# Nanobody variants against Hymenobacter IscA

The target was the Fe-S cluster assembly iron-binding protein IscA from Hymenobacter.

Target sequence: MKLRLDETSIRLRLDPEEVTEFTATGRLETAVPLGPGDGGQLRYSLERDADVPTLTVRQEPGRIRVLVPAAQAMAWAESDEISLRTKLEVAENQFLLILVEKDLGCAH

Starting nanobody, numbered sequentially along the chain: DVQLVESGGGLVQPGGSLRLSCAASGFGVTIYIQGWFRQAPGKEREFIGAINLRDDETFYAVSVKGRFTISRDNSKNTLYLQMNSLRPEDTAVYYCAAVAKRRVAKKYKTYWGQGTLVTVSS

Modelled complex:
Amino acid sequence: MKLRLDETSIRLRLDPEEVTEFTATGRLETAVPLGPGDGGQLRYSLERDADVPTLTVRQEPGRIRVLVPAAQAMAWAESDEISLRTKLEVAENQFLLILVEKDLGCAH
Amino acid sequence: DVQLVESGGGLVQPGGSLRLSCAASGFGVTIYIQGWFRQAPGKEREFIGAINLRDDETFYAVSVKGRFTISRDNSKNTLYLQMNSLRPEDTAVYYCAAVAKRRVAKKYKTYWGQGTLVTVSS
Repeated sequence: MKLRLDETSIRLRLDPEEVTEFTATGRLETAVPLGPGDGGQLRYSLERDADVPTLTVRQEPGRIRVLVPAAQAMAWAESDEISLRTKLEVAENQFLLILVEKDLGCAH
Repeated sequence: DVQLVESGGGLVQPGGSLRLSCAASGFGVTIYIQGWFRQAPGKEREFIGAINLRDDETFYAVSVKGRFTISRDNSKNTLYLQMNSLRPEDTAVYYCAAVAKRRVAKKYKTYWGQGTLVTVSS
């Protein structure tokens, strides 16, 4: 699962196998070894959550969690829609664009 | 391979109830999640609800929450959709779906039934 970050957006990209796995399990995680041991790992995940009202992000030490409303995740997985997206107000007048996208390879 | 067969569709009056069944069969396959989708003429396929087979947790689309209930009989390997308080807008072909992993393939795959027609009309 690919992560792209900038100052105004977070984007997760899933290939078709990853979309199917996410549909089955409700969770994908990628760990990036930035340093030694478990404490040197950066983890980011996509999670299906029954209790969140919208696509959202939670930040924890060494971990970024992107949470998708359960019904929306299922609908998206089986649709022609490439992207789930939301604009989250993270502070007063500060916005983060959250995108969860299908990586279909070289198709435009 | 997984085979899914829906049954129980038909004509029902507004305010009525209907129970759909989805019988699953297949060897060498572990099913992780099962669910229901529907498609009305000229519309995109709509998610209805699903059950996670690991913990039996169910979740539903807002359009059907409180009216539709998913249950499963593990001994018969059969998924049910109990539809109550039916409305004309519930008229659609209802599809059963499962995401499963075959032991030899090591990859997840989505399986679909052929669908069963539900018509809600006076």

Every structure and binding effect described here was computed rather than measured.

## 1. A50→F

Binder A50, in CDR2, only grazed target M74. With A50→F, predicted binding dropped sharply. The variant could not be placed reliably on the target, possibly because there was no room for a phenyl ring beside M74.

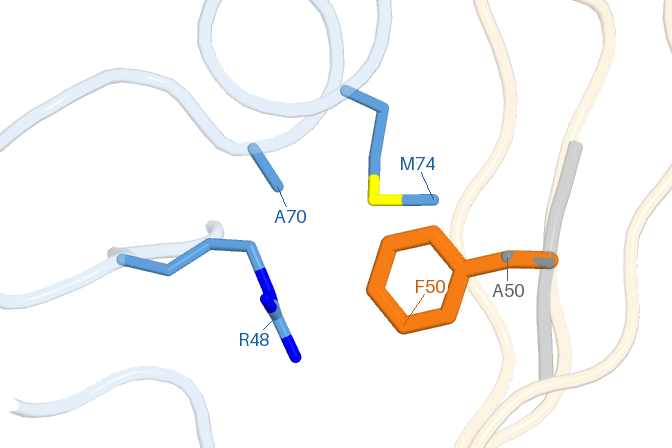
A50→F near target R48, A70 and M74, with the old side chain gray, the new one orange and target residues blue. In every panel, a dashed line is a polar contact in that particular model; the text counts only contacts that most of the models share.

## 2. I33→L/K109→R/T110→R

Binder I33, in CDR1, rested against target M74. In CDR3, K109 brushed target T20, and T110 brushed T20 and E78. Modelled binding deteriorated badly after I33→L/K109→R/T110→R. No dependable complex emerged, so the altered branching at 33 could not be separated from the effect of the two arginines.

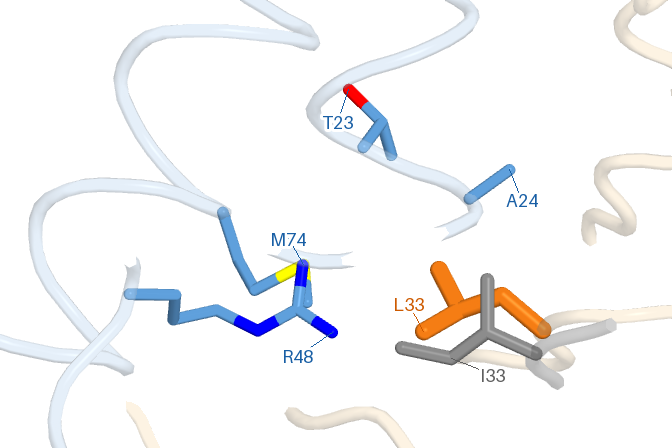
I33→L with target T23, A24, R48 and M74.

## 3. Y108→F

Binder Y108, in CDR3, lay across the target helix bearing T20, E21, A24 and T25. For the binder carrying Y108→F, predicted association was favored over the starting design, and this variant became the running best.

F108 kept the same partners, and binder Y32 gained a contact with target T25. Only the hydroxyl had been removed, which suggested that the ring did the useful work against the alanine and threonine methyl groups, where a polar tip may have been costly to bury.

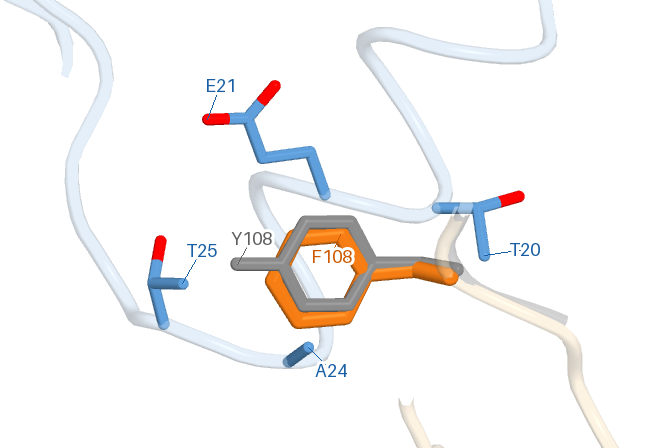
Y108→F with target T20, E21, A24 and T25.

## 4. I33→V

In the running best, binder I33 spanned target A24 and M74, which belong to different helices. The model indicated that I33→V would severely compromise binding.

V33 still reached both residues, but binder Y32 lost target T25, and binder F59 lost target R48. Binder E44 also came near the like-charged target D80, while binder T110 gained a hydrogen bond to target E78. Removing a single methyl group may have made the whole nanobody settle less snugly.

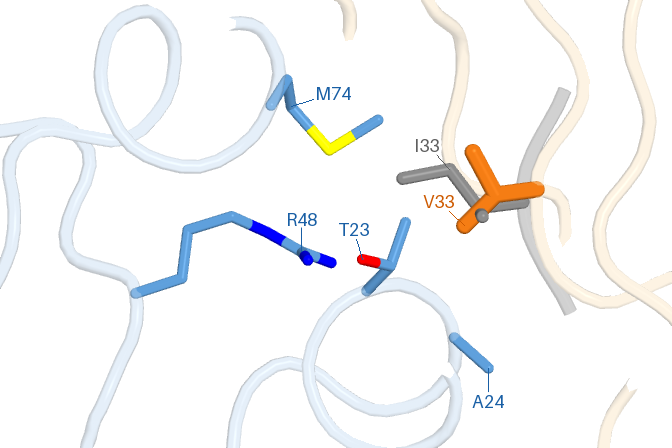
I33→V with target T23, A24, R48 and M74.

## 5. Y32→E/I33→K/F108→N

These three binder residues converged on target A24, with Y32 in CDR1 also touching T25, I33 touching M74, and F108 covering T20, E21 and T25. Y32→E/I33→K/F108→N was expected to lower affinity greatly. No convincing binding mode was found, probably because charged and polar groups now faced a largely nonpolar patch.

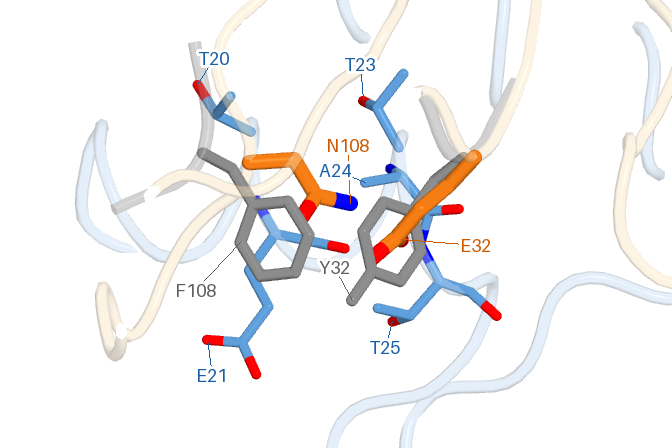
F108→N and Y32→E laid onto the earlier design's pose, with target T20, E21, T23, A24 and T25.

## 6. F108→N

Here F108→N was made alone, replacing the binder ring that covered target T20, E21, A24 and T25. Modeling suggested that the binder lost much of its affinity, and its position on the target became uncertain. A short amide presumably could not cover the helix as either aromatic ring had.

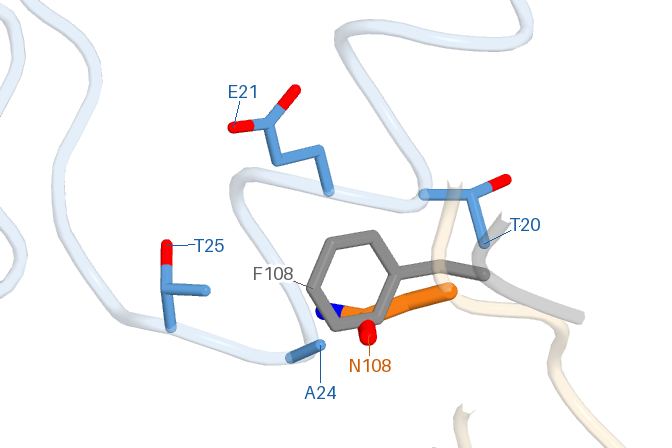
F108→N superposed on the earlier design's pose, with target T20, E21, A24 and T25.

## 7. N52→D/K109→Y

Binder N52, in CDR2, made a glancing contact with target R48, as binder K109 did with target T20. With N52→D/K109→Y, computed binding fell steeply. There was no trustworthy structure to explain the loss or to assign it to the new carboxylate or the new ring.

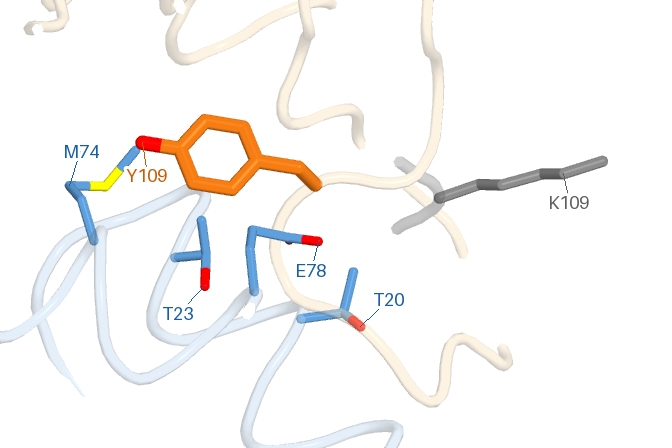
K109→Y laid onto the earlier design's pose, with target T20, T23, M74 and E78.

## 8. V99→T/T110→Q

Binder V99, in CDR3, sat against target T23 and A24, while binder T110 skimmed target T20 and E78. Predicted binding deteriorated markedly after V99→T/T110→Q, and the complex was poorly defined. Threonine resembles valine in shape but may have put a hydroxyl into a nonpolar contact, although the longer glutamine could also have been responsible.

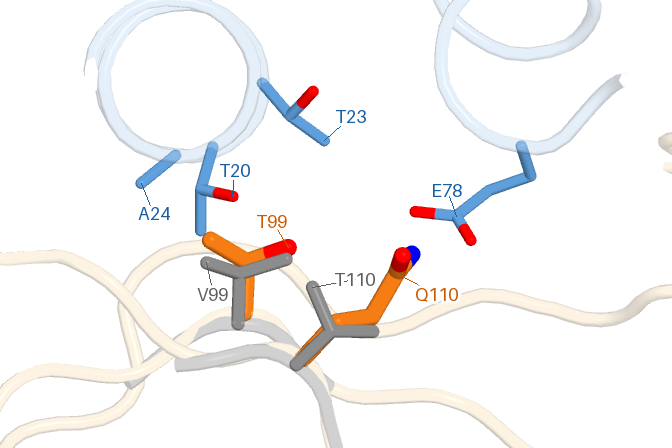
V99→T/T110→Q superposed on the earlier design's pose, with target T20, T23, A24 and E78.

## 9. A50→Y/E57→M

In CDR2, binder A50 lay just within reach of target M74, and binder E57 grazed the target's own A50. With A50→Y/E57→M, modelled association was strongly disfavored relative to the running best. No reliable pose was obtained. The result echoed A50→F and fitted a shortage of space at binder position 50, though the methionine was not tested separately.

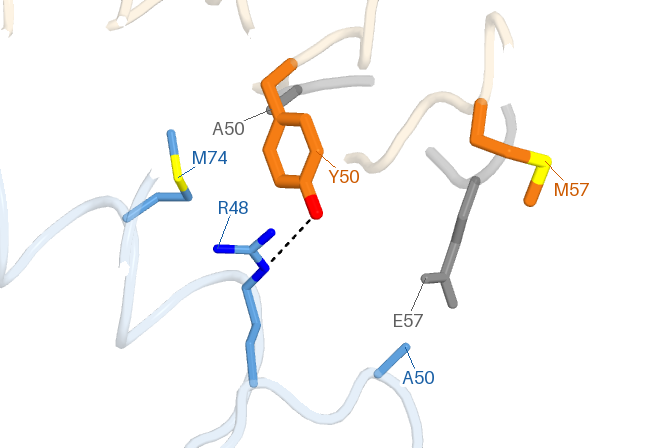
A50→Y/E57→M with target R48, A50 and M74.

## 10. E57→S/R102→S

Binder E57 had only its marginal contact with target A50, and binder R102, in CDR3, had no persistent partner. The model indicated that E57→S/R102→S would improve binding, and both substitutions joined F108 in the running best.

Neither serine engaged the target consistently, and binder K107 stopped packing against target E17. The contacts therefore did not explain the gain.

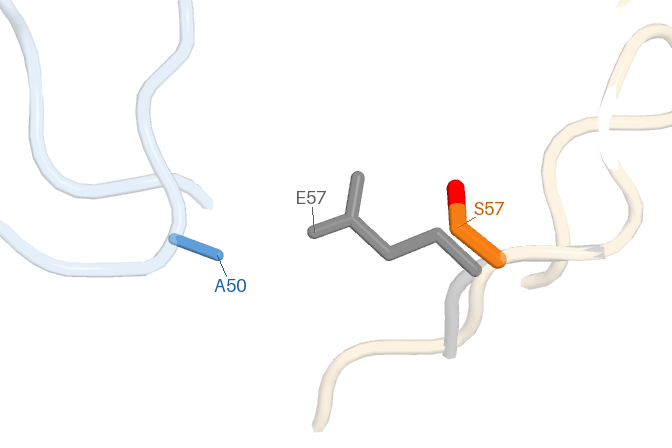
E57→S with target A50.

## 11. I33→Y/F59→V

Binder I33 bridged target A24 and M74, and binder F59, in CDR2, nestled among target R48, A70 and M74. I33→Y/F59→V was expected to reduce affinity drastically. The variant had no well-defined placement. Tyrosine may have crowded one side of M74 while valine left a gap on the other, but either change might have sufficed.

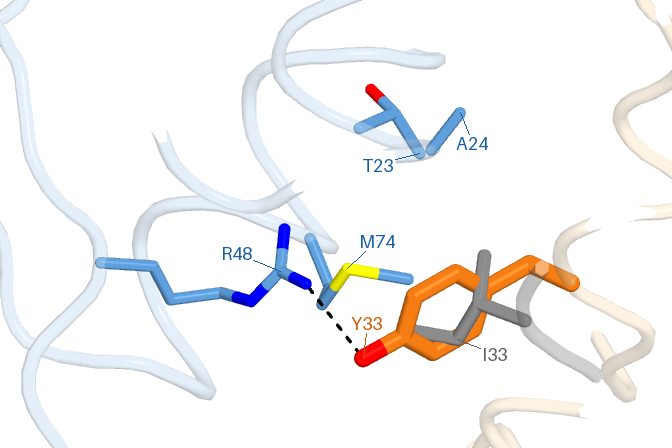
I33→Y with target T23, A24, R48 and M74.

## 12. I33→N/L53→V/T110→K

Binder I33 contacted target A24 and M74, L53 in CDR2 had no lasting contact, and T110 lightly touched target T20 and E78. Modeling suggested a large loss of affinity upon I33→N/L53→V/T110→K. Without a credible complex, the cause stayed open, although an amide between alanine and methionine seemed the likeliest liability.

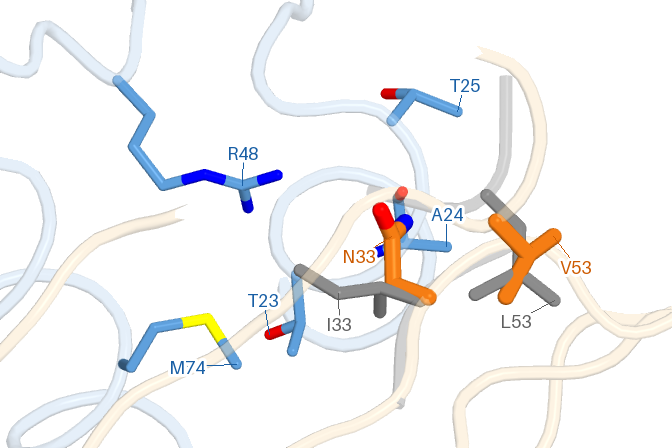
I33→N and L53→V laid onto the earlier design's pose, with target T23, A24, T25, R48 and M74.

## 13. Q34→M/N52→D/R54→K

Binder N52 brushed R48 on a target strand, while binder Q34 in CDR1 and R54 in CDR2 made no sustained contact. With Q34→M/N52→D/R54→K, predicted binding rose, and all three substitutions were carried forward.

D52 formed a salt bridge with target R48, whereas M34 and K54 still lacked steady partners. The charge pair was a plausible source of the gain, but no variant isolated it. Since N52→D had also been in variant 7, suspicion for that loss shifted toward K109→Y, although the backgrounds differed.

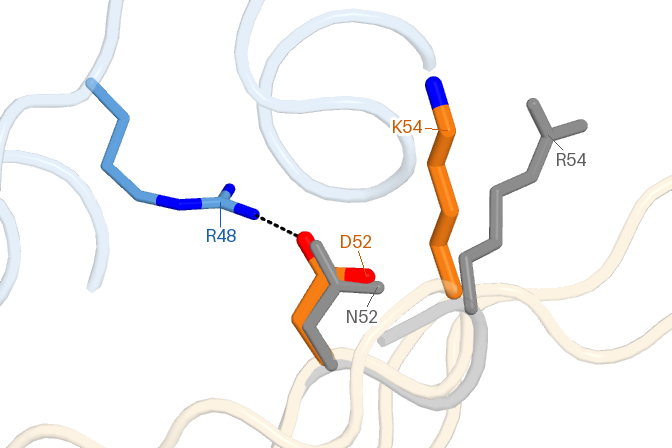
N52→D and R54→K with target R48.

## 14. Y32→V

The ring of binder Y32 leaned on target A24 and T25. Computed binding deteriorated severely after Y32→V.

V32 kept A24 but not T25, and binder V99 lost target T23, although binder K107 again packed against target E17. Valine was probably too short to replace the ring, and its effect seemed to spread to CDR3.

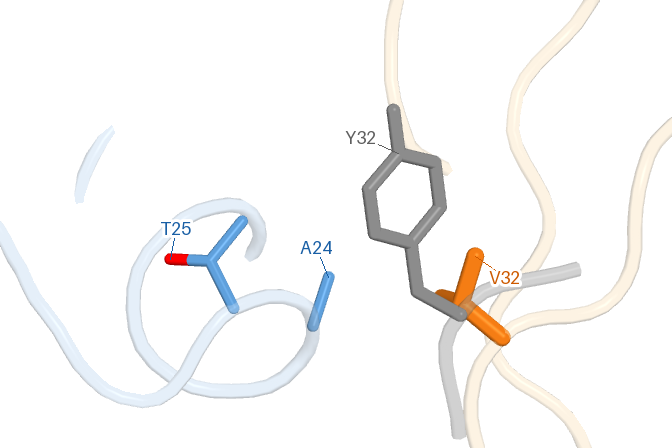
Y32→V with target A24 and T25.

## 15. D52→H/F59→L/T110→F

Binder D52 paired with target R48, F59 contacted target R48, A70 and M74, and T110 grazed target T20 and E78. For D52→H/F59→L/T110→F, predicted association was heavily disfavored relative to the running best.

H52 made a hydrogen bond to R48 in place of the salt bridge, and L59 retained only M74. F110 settled against target T23 and E78, and binder K107 against target E17. The added packing apparently could not offset the losses around R48, though the individual effects were unresolved.

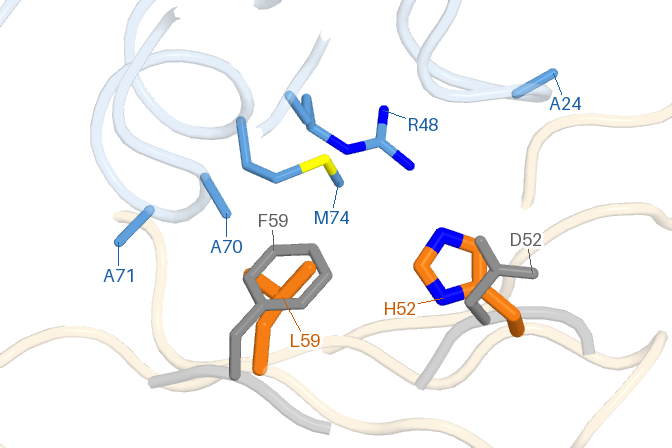
F59→L and D52→H with target A24, R48, A70, A71 and M74.

## 16. F59→P/F108→R

Binder F59 occupied the site formed by target R48, A70 and M74, while binder F108 covered target T20, E21, A24 and T25. By the model's estimate, F59→P/F108→R would badly compromise binding. No secure pose remained. Losing both rings probably removed much of the nonpolar packing, and proline may also have disturbed the backbone.

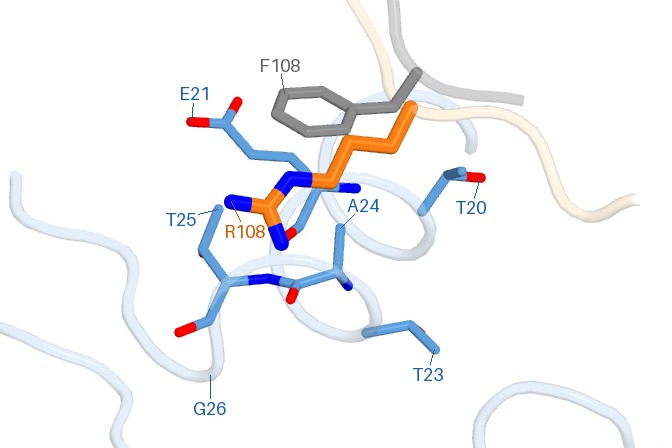
F108→R superposed on the earlier design's pose, with target T20, E21, T23, A24, T25 and G26.

## The final design and what the predictions favored

The overall best was variant 13, carrying Q34→M/N52→D/R54→K/E57→S/R102→S/Y108→F. It was predicted to bind far better than the starting design, with a confidently modelled interface.

Final sequence: DVQLVESGGGLVQPGGSLRLSCAASGFGVTIYIMGWFRQAPGKEREFIGAIDLKDDSTFYAVSVKGRFTISRDNSKNTLYLQMNSLRPEDTAVYYCAAVAKSRVAKKFKTYWGQGTLVTVSS

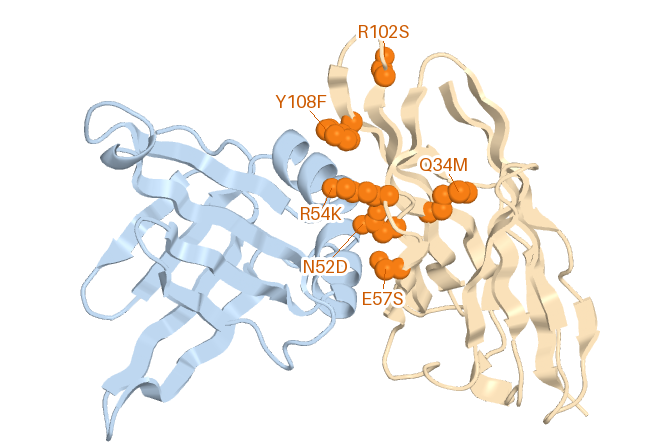
The final complex, with the target pale blue, the binder pale orange and side chains that differ from the start as orange spheres.

The predictions favored a closely fitted, mostly hydrophobic binder face. Against the target helix around A24, this meant aromatic rings at binder positions 32 and 108, with phenylalanine preferred to tyrosine at 108, alongside V99. Isoleucine at 33 linked that helix to target M74, and even valine was a poor replacement. Binder F59 covered target R48, A70 and M74, and an aspartate at 52 complemented the charge of R48. The framework, which was never varied, completed the interface, with binder F47 on target A71, M74 and A75, and binder F37 and W112 on target E78.

The predictions argued against a bulky ring at binder position 50, a short side chain at 32 or 108, and every replacement tried at 33. Changes at 59, 99, 109 and 110 also fared poorly, but only in combinations, so the case for keeping those residues was less direct.